Side-chain replacements in a minibinder against a SnoaL-like protein

A lysine on a helix of the target stood out at the binding site, held between a loop and a helix of the binder and followed in sequence by a stretch of alanines and glutamates. The target was a SnoaL-like domain-containing protein from Phycisphaerae, possibly one domain of it, and the binder was an 80-residue minibinder. All structures and binding outcomes reported here were computed, not measured.

Target sequence: MAKKSKKSPAPKPAAKKSASKKPAAKKPAKSGAKSGASKLAPKPVSSGKGATPAEIGAAVVAHLNSGAMSDTPLWDKFWSDAIESIEGSGMGWAGRKAMEAKCAEFMGENEILGCRASGPFVGATGFAVHIEIELKPKGGDVMQMKEVAVYTVKNGKVVREEFMYGGC

Starting binder sequence: SALEQLRLLKKLYKEFMELQGSDDGIDKETALEILEAAQDIRNAFMSGLVDPDMTSEDIREFFYLRSELKSYIKEFLKKQ

Backbone model:
């Protein structure tokens, strides 16, 4: 059958295998005004070149909640080619190609049914996002996964993504 | 190299599709051998990702074809 007939969900964001998913549920105007929200109001913080952790985190969260079919635009804009990607198992992939291969393999084995992200939870050197994913492994049953993704930002780029989850 | 493994996967995919569509069809043992070969190709592909000529599109094509091939083989084996 044609490639689309299996309706692989569009290239879901490298889901939990990369830094492709995002927040949710949140909001500035929401009741979630947290102390971690870069201090509740935007402020000029000059600590390097390019986009700040808060700006990148907001873009990641919006992307993950948008239903976007591909993370490539996000990666092209904000990810370092030397990205270090660490999964909850402790396994790491170094470099953009390895990260992309990890994500492409995951997307070939699973149908992503939904993604909801909360955050960003911003610090001086990066941000974190809580991600909930509903997926269906090929030949398996629908399941839910939850994780926290932690991103390190240097010079306007994400240089490290680490996904925190446990319990196989 | 990873590009070599992509070429091998394309060849394997084409061979399976031709055998599946032939009057003689494909038997269970051959389908299992193809599935095992695809796994070996995937492992070599992952080991070869440092190839400077490998593109993002090549990576996506590899895993798309691999997913399709596995799905076709698994469906075939269910009817055996």
């Amino acid at each position: 059958m044609a490639k689309k007939s299996k309706k692989s969900p569009a290239p879901k964001p490298a889901a939990k295998k990369s830094a492709s998913k995002k927040p949710a549920a949140k909001k500035p105007a929401k009741s979630g005004a947290k102390s971690g929200a870069s201090k509740l109001a935007p402020k000029p913080v000059s600590s390097g070149k390019g986009a700040t952790p808060a700006e990148i985190g907001a873009a990641v969260v919006a992307h993950l909640n948008s239903g976007a079919m591909s993370d490539t635009p996000l990666w092209d804009k904000f990810w370092s080619d030397a990205i270090e990607s660490i999964e909850g198992s402790g396994m790491g992939w170094a470099g953009r190609k390895a990260m992309e291969a990890k994500c492409a393999e995951f997307m070939g084995e699973n149908e992503i049914l939904g993604c909801r992200a909360s955050g960003p939870f911003v610090g001086a050197t990066g941000f974190a996002v809580h991600i909930e994913i509903e997926l269906k492994p090929k030949g398996g049953d629908v399941m839910q996964m939850k994780e926290v993704a932690v991103y390190t930002v240097k010079n306007g780029k994400v240089v490290r993504e680490e996904f925190m989850y446990g319990g196989c | 190299s990873a590009l070599e493994q992509l070429r091998l996967l394309k060849k394997l995919y084409k061979e399976f599709m031709e055998l599946q569509g032939s009057d003689d069809g494909i038997d269970k043992e051959t389908a299992l051998e193809i599935l095992e070969a695809a796994q070996d190709i995937r492992n070599a592909f992952m080991s070869g990702l440092v190839d400077p000529d490998m593109t993002s599109e090549d990576i996506r094509e590899f895993f798309y074809l691999r997913s399709e091939l596995k799905s076709y083989i698994k469906e075939f084996l269910k009817k055996q």

That lysine, target K97, formed backbone hydrogen bonds with binder loop residues D51 and M54. From the binder's second helix, M46 and L49 rested on target A101, with L49 also covering A98, and R42 formed a salt bridge with E105. The third helix laid I59 and F63 over the same alanine-rich face, with polar contacts from S56, R66, S67 and K70. Replacements below always refer to the binder.

The first mutant combined D51S, F63Y and Y64Q. D51 had supplied a backbone hydrogen bond to target K97, F63 had lain across A101, A104 and E105, and Y64 had no lasting contact. Predicted affinity was far lower than for the starting design. No reliable binding mode emerged. The added hydroxyl at position 63 may have suited the alanine surface poorly, but its effect could not be separated from the others.

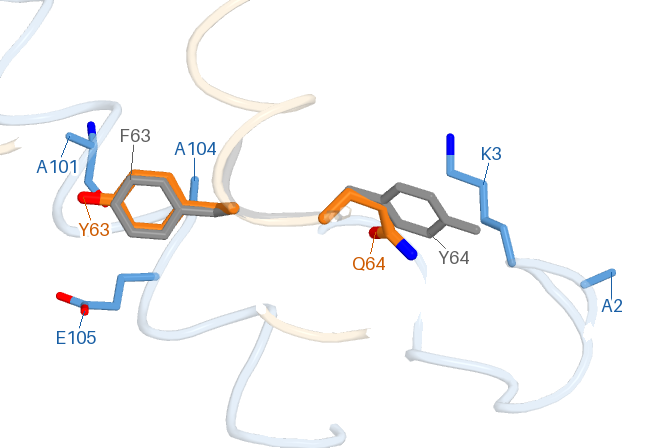
F63Y and Y64Q laid onto the earlier pose near target A2, K3, A101, A104 and E105, with old side chains gray, new ones orange and target residues blue. Throughout, dashed lines are the polar contacts of just the one model drawn; the text counts only contacts that most of the models share.

R60K and K74R exchanged basic residues on the third helix, where R60 had grazed target T72 and K74 had made no steady contact. The pair was predicted to be harmless but no improvement, and was not kept. K60 hydrogen-bonded to T72 while R74 stayed free, suggesting that either basic side chain would serve at these peripheral positions.

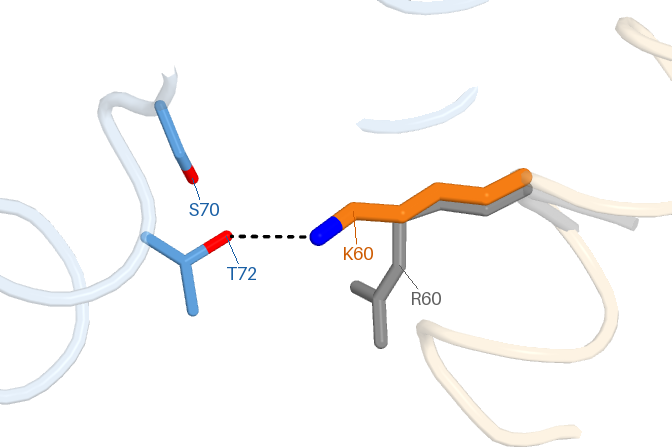
R60K beside target S70 and T72.

E68D and Y72W altered third-helix residues that had no regular contact with the target. This mutant was expected to be a much weaker binder than the start. Its position on the target became uncertain, which the contacts did not explain. The bulkier tryptophan may have disturbed the binder's own packing.

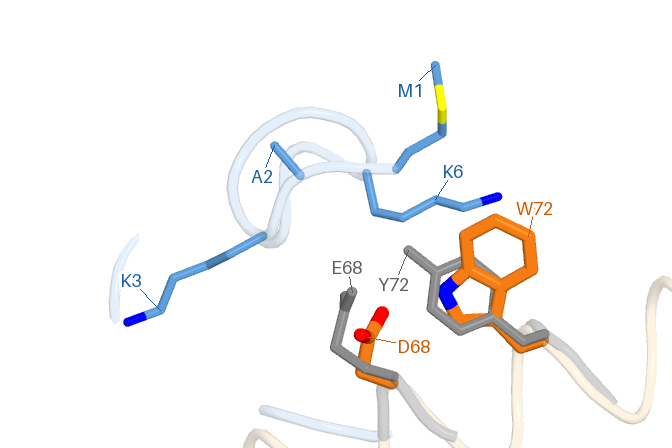
Y72W and E68D laid onto the earlier pose, with target M1, A2, K3 and K6.

F63Y was next paired with K70R, changing the ring over target A101, A104 and E105 and the lysine that formed a salt bridge with E109. The mutant scored far below the starting design and had no dependable pose. Because arginine retains the positive charge, suspicion fell on the tyrosine shared with the first mutant, whose hydroxyl would be costly to bury without a partner.

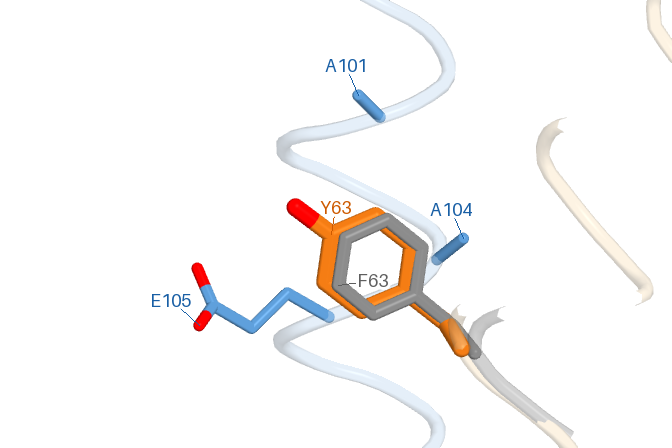
F63Y with target A101, A104 and E105.

R42N, M46F and K70L replaced the binder's partners for target E105, A101 and E109, respectively. The modelled interaction got weaker. The binder adopted a different pose, with F46 against target F121 and neither N42 nor L70 engaged. Removing positive charges opposite the glutamates had probably loosened the original arrangement, so this said little about an aromatic ring at position 46.

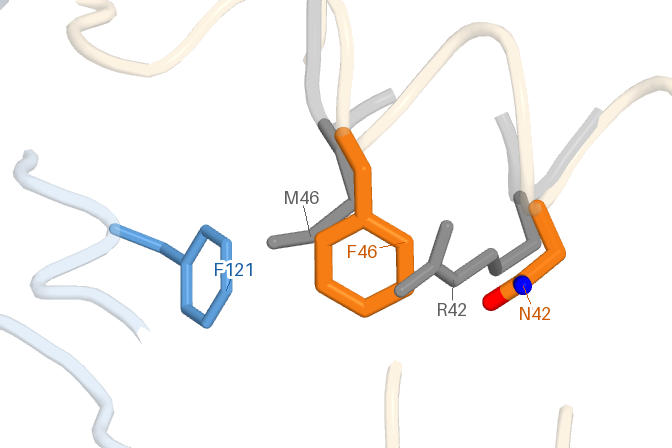
M46F and R42N with target F121, the old binder laid onto the new pose.

P52W changed a loop proline that had brushed target K97, and the accompanying R66K changed the arginine that bridged E105 and E109. Together they were predicted to be harmful. The binder again sat elsewhere, and neither new residue held a contact. Lysine may have been unable to span the glutamates as arginine's broad guanidinium group had, or the loop may have needed the stiffness of proline.

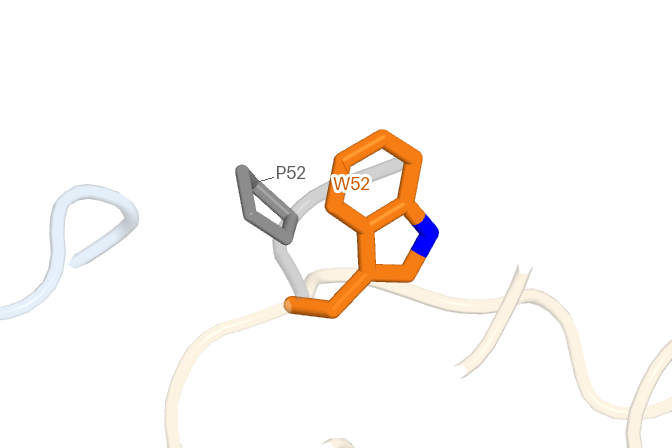
P52W, with the old binder laid onto the new pose and no target residue close enough to draw.

S56E and I59V lay early in the third helix, where S56 had hydrogen-bonded to target E100 and I59 had nestled against K97, E100 and A101. Predicted affinity was much lower than at the start. The complex could not be modelled with confidence. A glutamate facing E100 would be expected to repel it, and the shorter valine could have left a gap, so either might have been responsible.

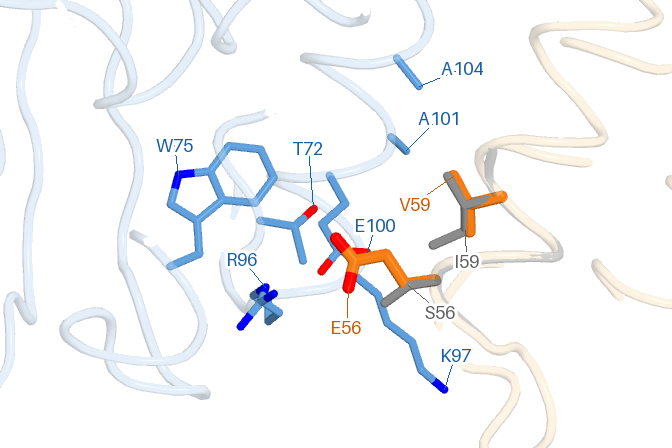
I59V and S56E laid onto the earlier pose, with target residues including R96, K97, E100, A101 and A104.

Another mutant carried M46Y, V50Q and K74R. Of the old residues, only M46 had touched the target consistently, at A101. This mutant scored above the starting design and became the best design so far, with all three replacements carried forward. Y46 packed against target W93, A101 and E105, and hydrogen-bonded to E105 and to the backbone of A101 and K102. Q50 made no steady contact and R74 only skimmed E109. The tyrosine was therefore the likeliest contributor, offering both a broad ring and a hydroxyl with partners nearby, although it was not tested alone.

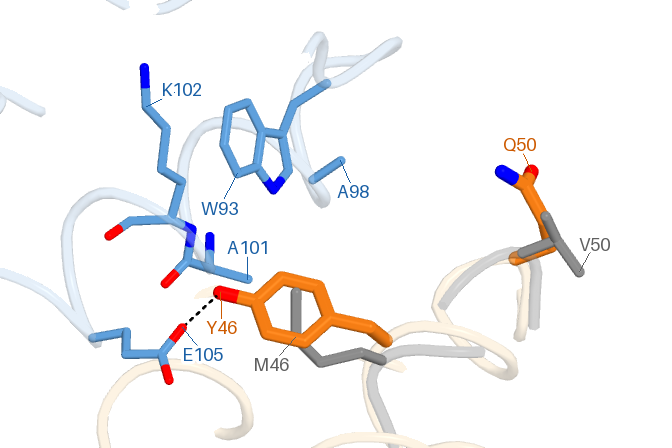
M46Y and V50Q with target W93, A98, A101, K102 and E105.

F63V, Y64F and S71D were then made in that design, in which F63 covered target A101, A104 and E105, Y64 leaned on K4, and S71 lightly touched K138. The modelled interaction got far weaker. No convincing pose remained. Valine probably could not fill the space that a phenyl ring occupied over the small alanines, though the other replacements may have contributed.

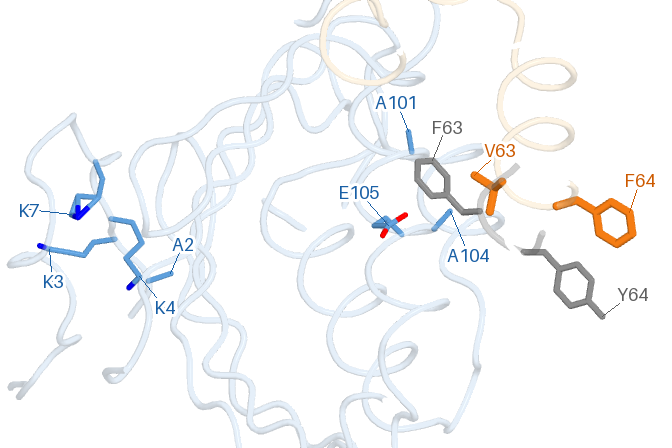
F63V and Y64F with target residues including K4, A101, A104 and E105.

M54V, R60K and E68D were tested together. M54 had both packed against target K97 and made a backbone hydrogen bond to it, R60 had been at the fringe of K7 and T72, and E68 had been free. Predicted affinity was about the same as for the best design so far, which was retained. V54 kept the hydrogen bond but not the packing, K60 grazed T72 and A104, and D68 formed a salt bridge with K138. Binder L49 gained contact with K97, and Y64 with M107 and G108, while Y46 stopped packing on E105. Gains and losses apparently balanced. The tolerance of E68D here also pointed toward Y72W as the problem in their earlier pairing.

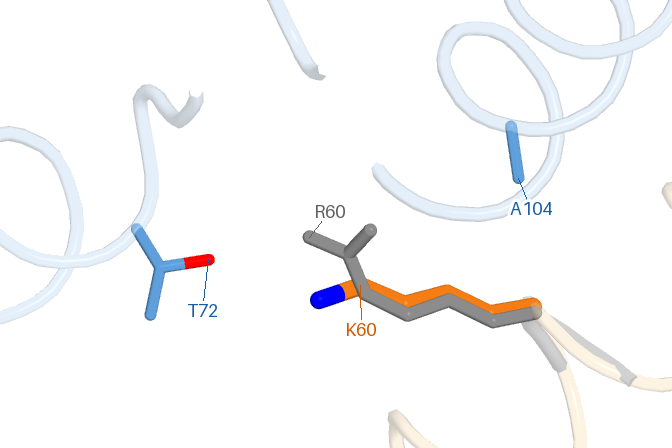
R60K with target T72 and A104, the old binder laid onto the new pose.

R60Y and R74M removed basic residues that had only marginal contacts, R60 with target K7 and T72 and R74 with E109. The mutant was expected to be a weaker binder than the best design so far. Its pose shifted, leaving Y60 just within reach of A104 and M74 unengaged. Such faint contacts hardly explained the drop, though less positive charge may have reduced attraction to the acidic helix.

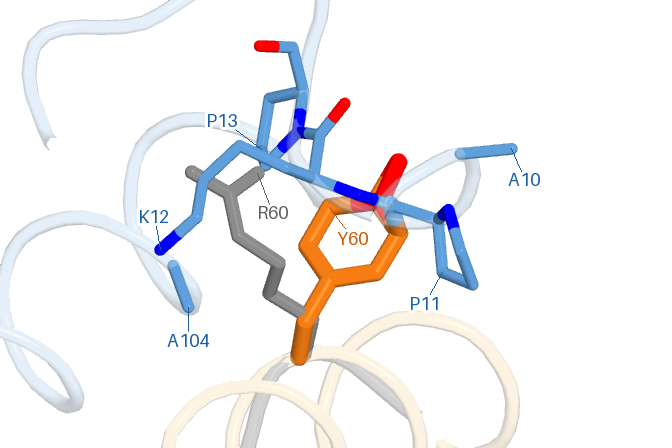
R60Y with target A10, P11, K12, P13 and A104, the old binder laid onto the new pose.

L49V and M54V shortened hydrophobic side chains at the end of the second helix and in the following loop. L49 had rested on target A98, and M54 had supplied packing and a backbone hydrogen bond to K97. Predicted affinity was higher, and both replacements entered the best design so far. V49 packed against K97 as well as A98, and V54 kept the hydrogen bond. Binder Q50 now lay against G95 and K97 and hydrogen-bonded to the K97 backbone, although Y46 lost its packing on E105. The smaller side chains may have let the loop settle closer. M54V had brought no net gain in different company, which hinted at L49V or the combination.

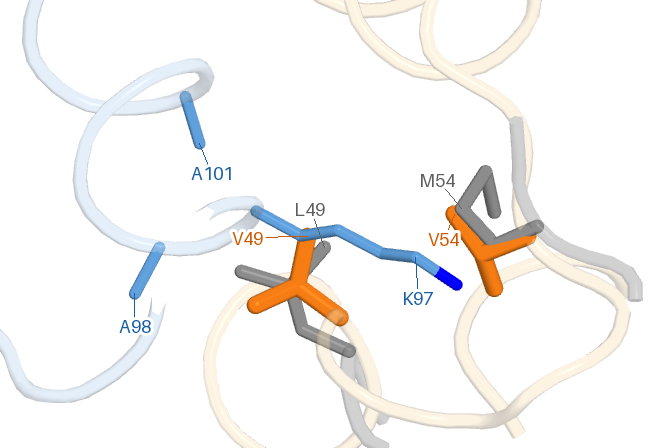
L49V and M54V with target K97, A98 and A101.

A37R and E68D involved a second-helix alanine with no steady contact and a glutamate at the edge of target K138. They were predicted to be harmless, without benefit, and were not adopted. Neither new residue engaged the target, so the earlier D68 salt bridge did not recur. Binder Q50 lost its hydrogen bond to the K97 backbone at no evident cost.

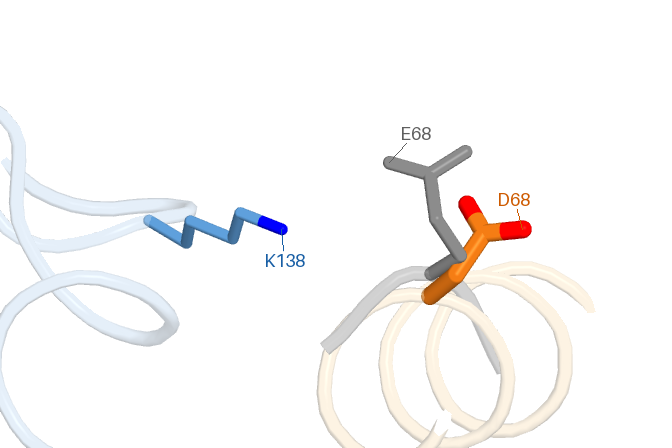
E68D with target K138.

E68D was also combined with P52E and S71G. P52 had been in slight contact with target K97, as had E68 and S71 with K138. The mutant scored far below the best design so far and lacked a credible pose. Since the lost contacts were minor and E68D had been tolerated, the cause may have lain within the binder: removing proline can loosen a loop, and glycine tends to destabilize a helix.

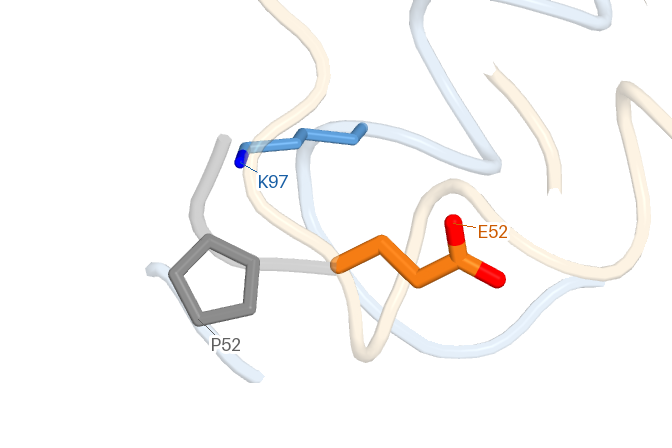
P52E laid onto the earlier pose, with target K97.

V54I, F63V and R74E changed a backbone partner of target K97, the ring over A101, A104 and E105, and an arginine that brushed K138. The set was predicted to be very harmful. The binder could not be placed with any certainty. This matched the previous F63V mutant and again implicated the missing ring, although the charge reversal near an acidic surface could have added to the loss.

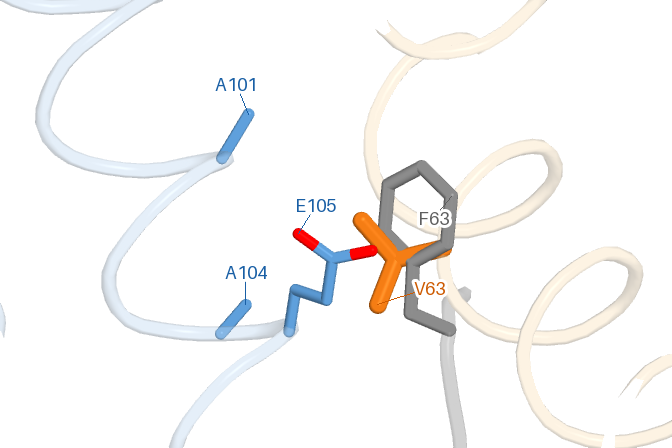
F63V with target A101, A104 and E105.

L35Y and D51E replaced a second-helix leucine that had no steady contact and the loop aspartate whose backbone hydrogen bond held target K97. The modelled interaction was essentially unchanged, and the mutant was not kept. Y35 remained unengaged and E51 preserved the bond, as might be expected for a backbone contact after a conservative replacement.

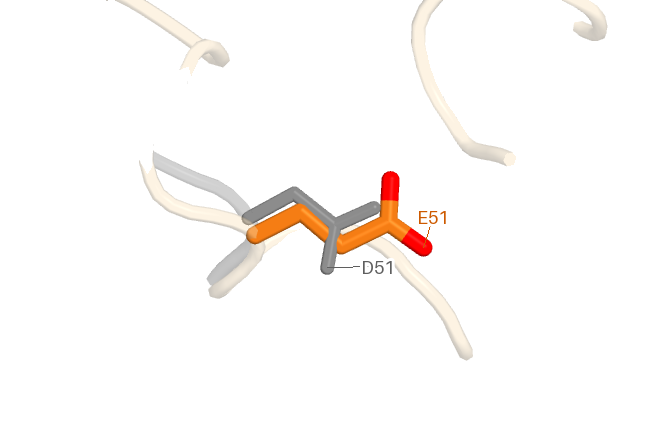
D51E, with no target residue close enough to draw.

The best design overall carried M46Y, L49V, V50Q, M54V and K74R. It was expected to be a far stronger binder than the start, and its interface was modelled with confidence.

Final binder sequence: SALEQLRLLKKLYKEFMELQGSDDGIDKETALEILEAAQDIRNAFYSGVQDPDVTSEDIREFFYLRSELKSYIREFLKKQ

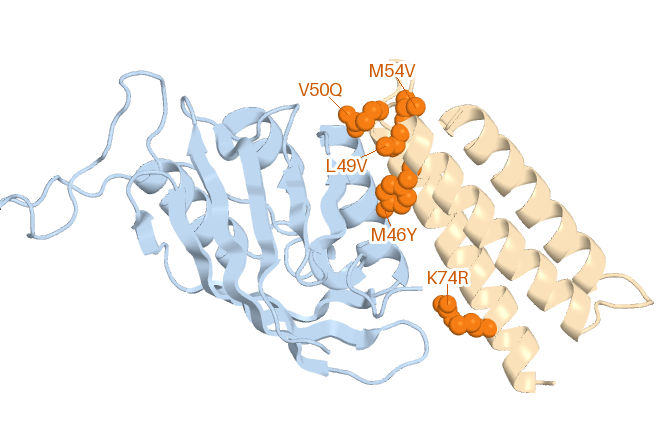
The final complex, with the target pale blue, the binder pale orange and side chains that differ from the start as orange spheres.

Overall, the predictions favored a binder that covered the target's alanine-rich helix with hydrophobic side chains and met its glutamates with positive charges. Binder F63 and I59 formed the core around target A101, and tyrosine at 46 extended it to W93 while adding hydrogen bonds. Near target K97, the predictions favored compact valines at 49 and 54, glutamine at 50 reaching the K97 and A98 backbone, and a loop that kept P52, with either aspartate or glutamate at 51. The polar rim used R42 and R66 against target E105, K70 against E109, and small serines at 56 for E100 and at 67 for G108 and K138.

Changes to avoid, each inferred from mutants with several replacements, were tyrosine or valine at binder position 63, an acid at 56 or a shorter side chain at 59, and loss of the basic residues facing the glutamates. Mutants that replaced P52, S71 or Y72 also had lower predicted affinity, so the predictions favored leaving even these barely engaged positions intact.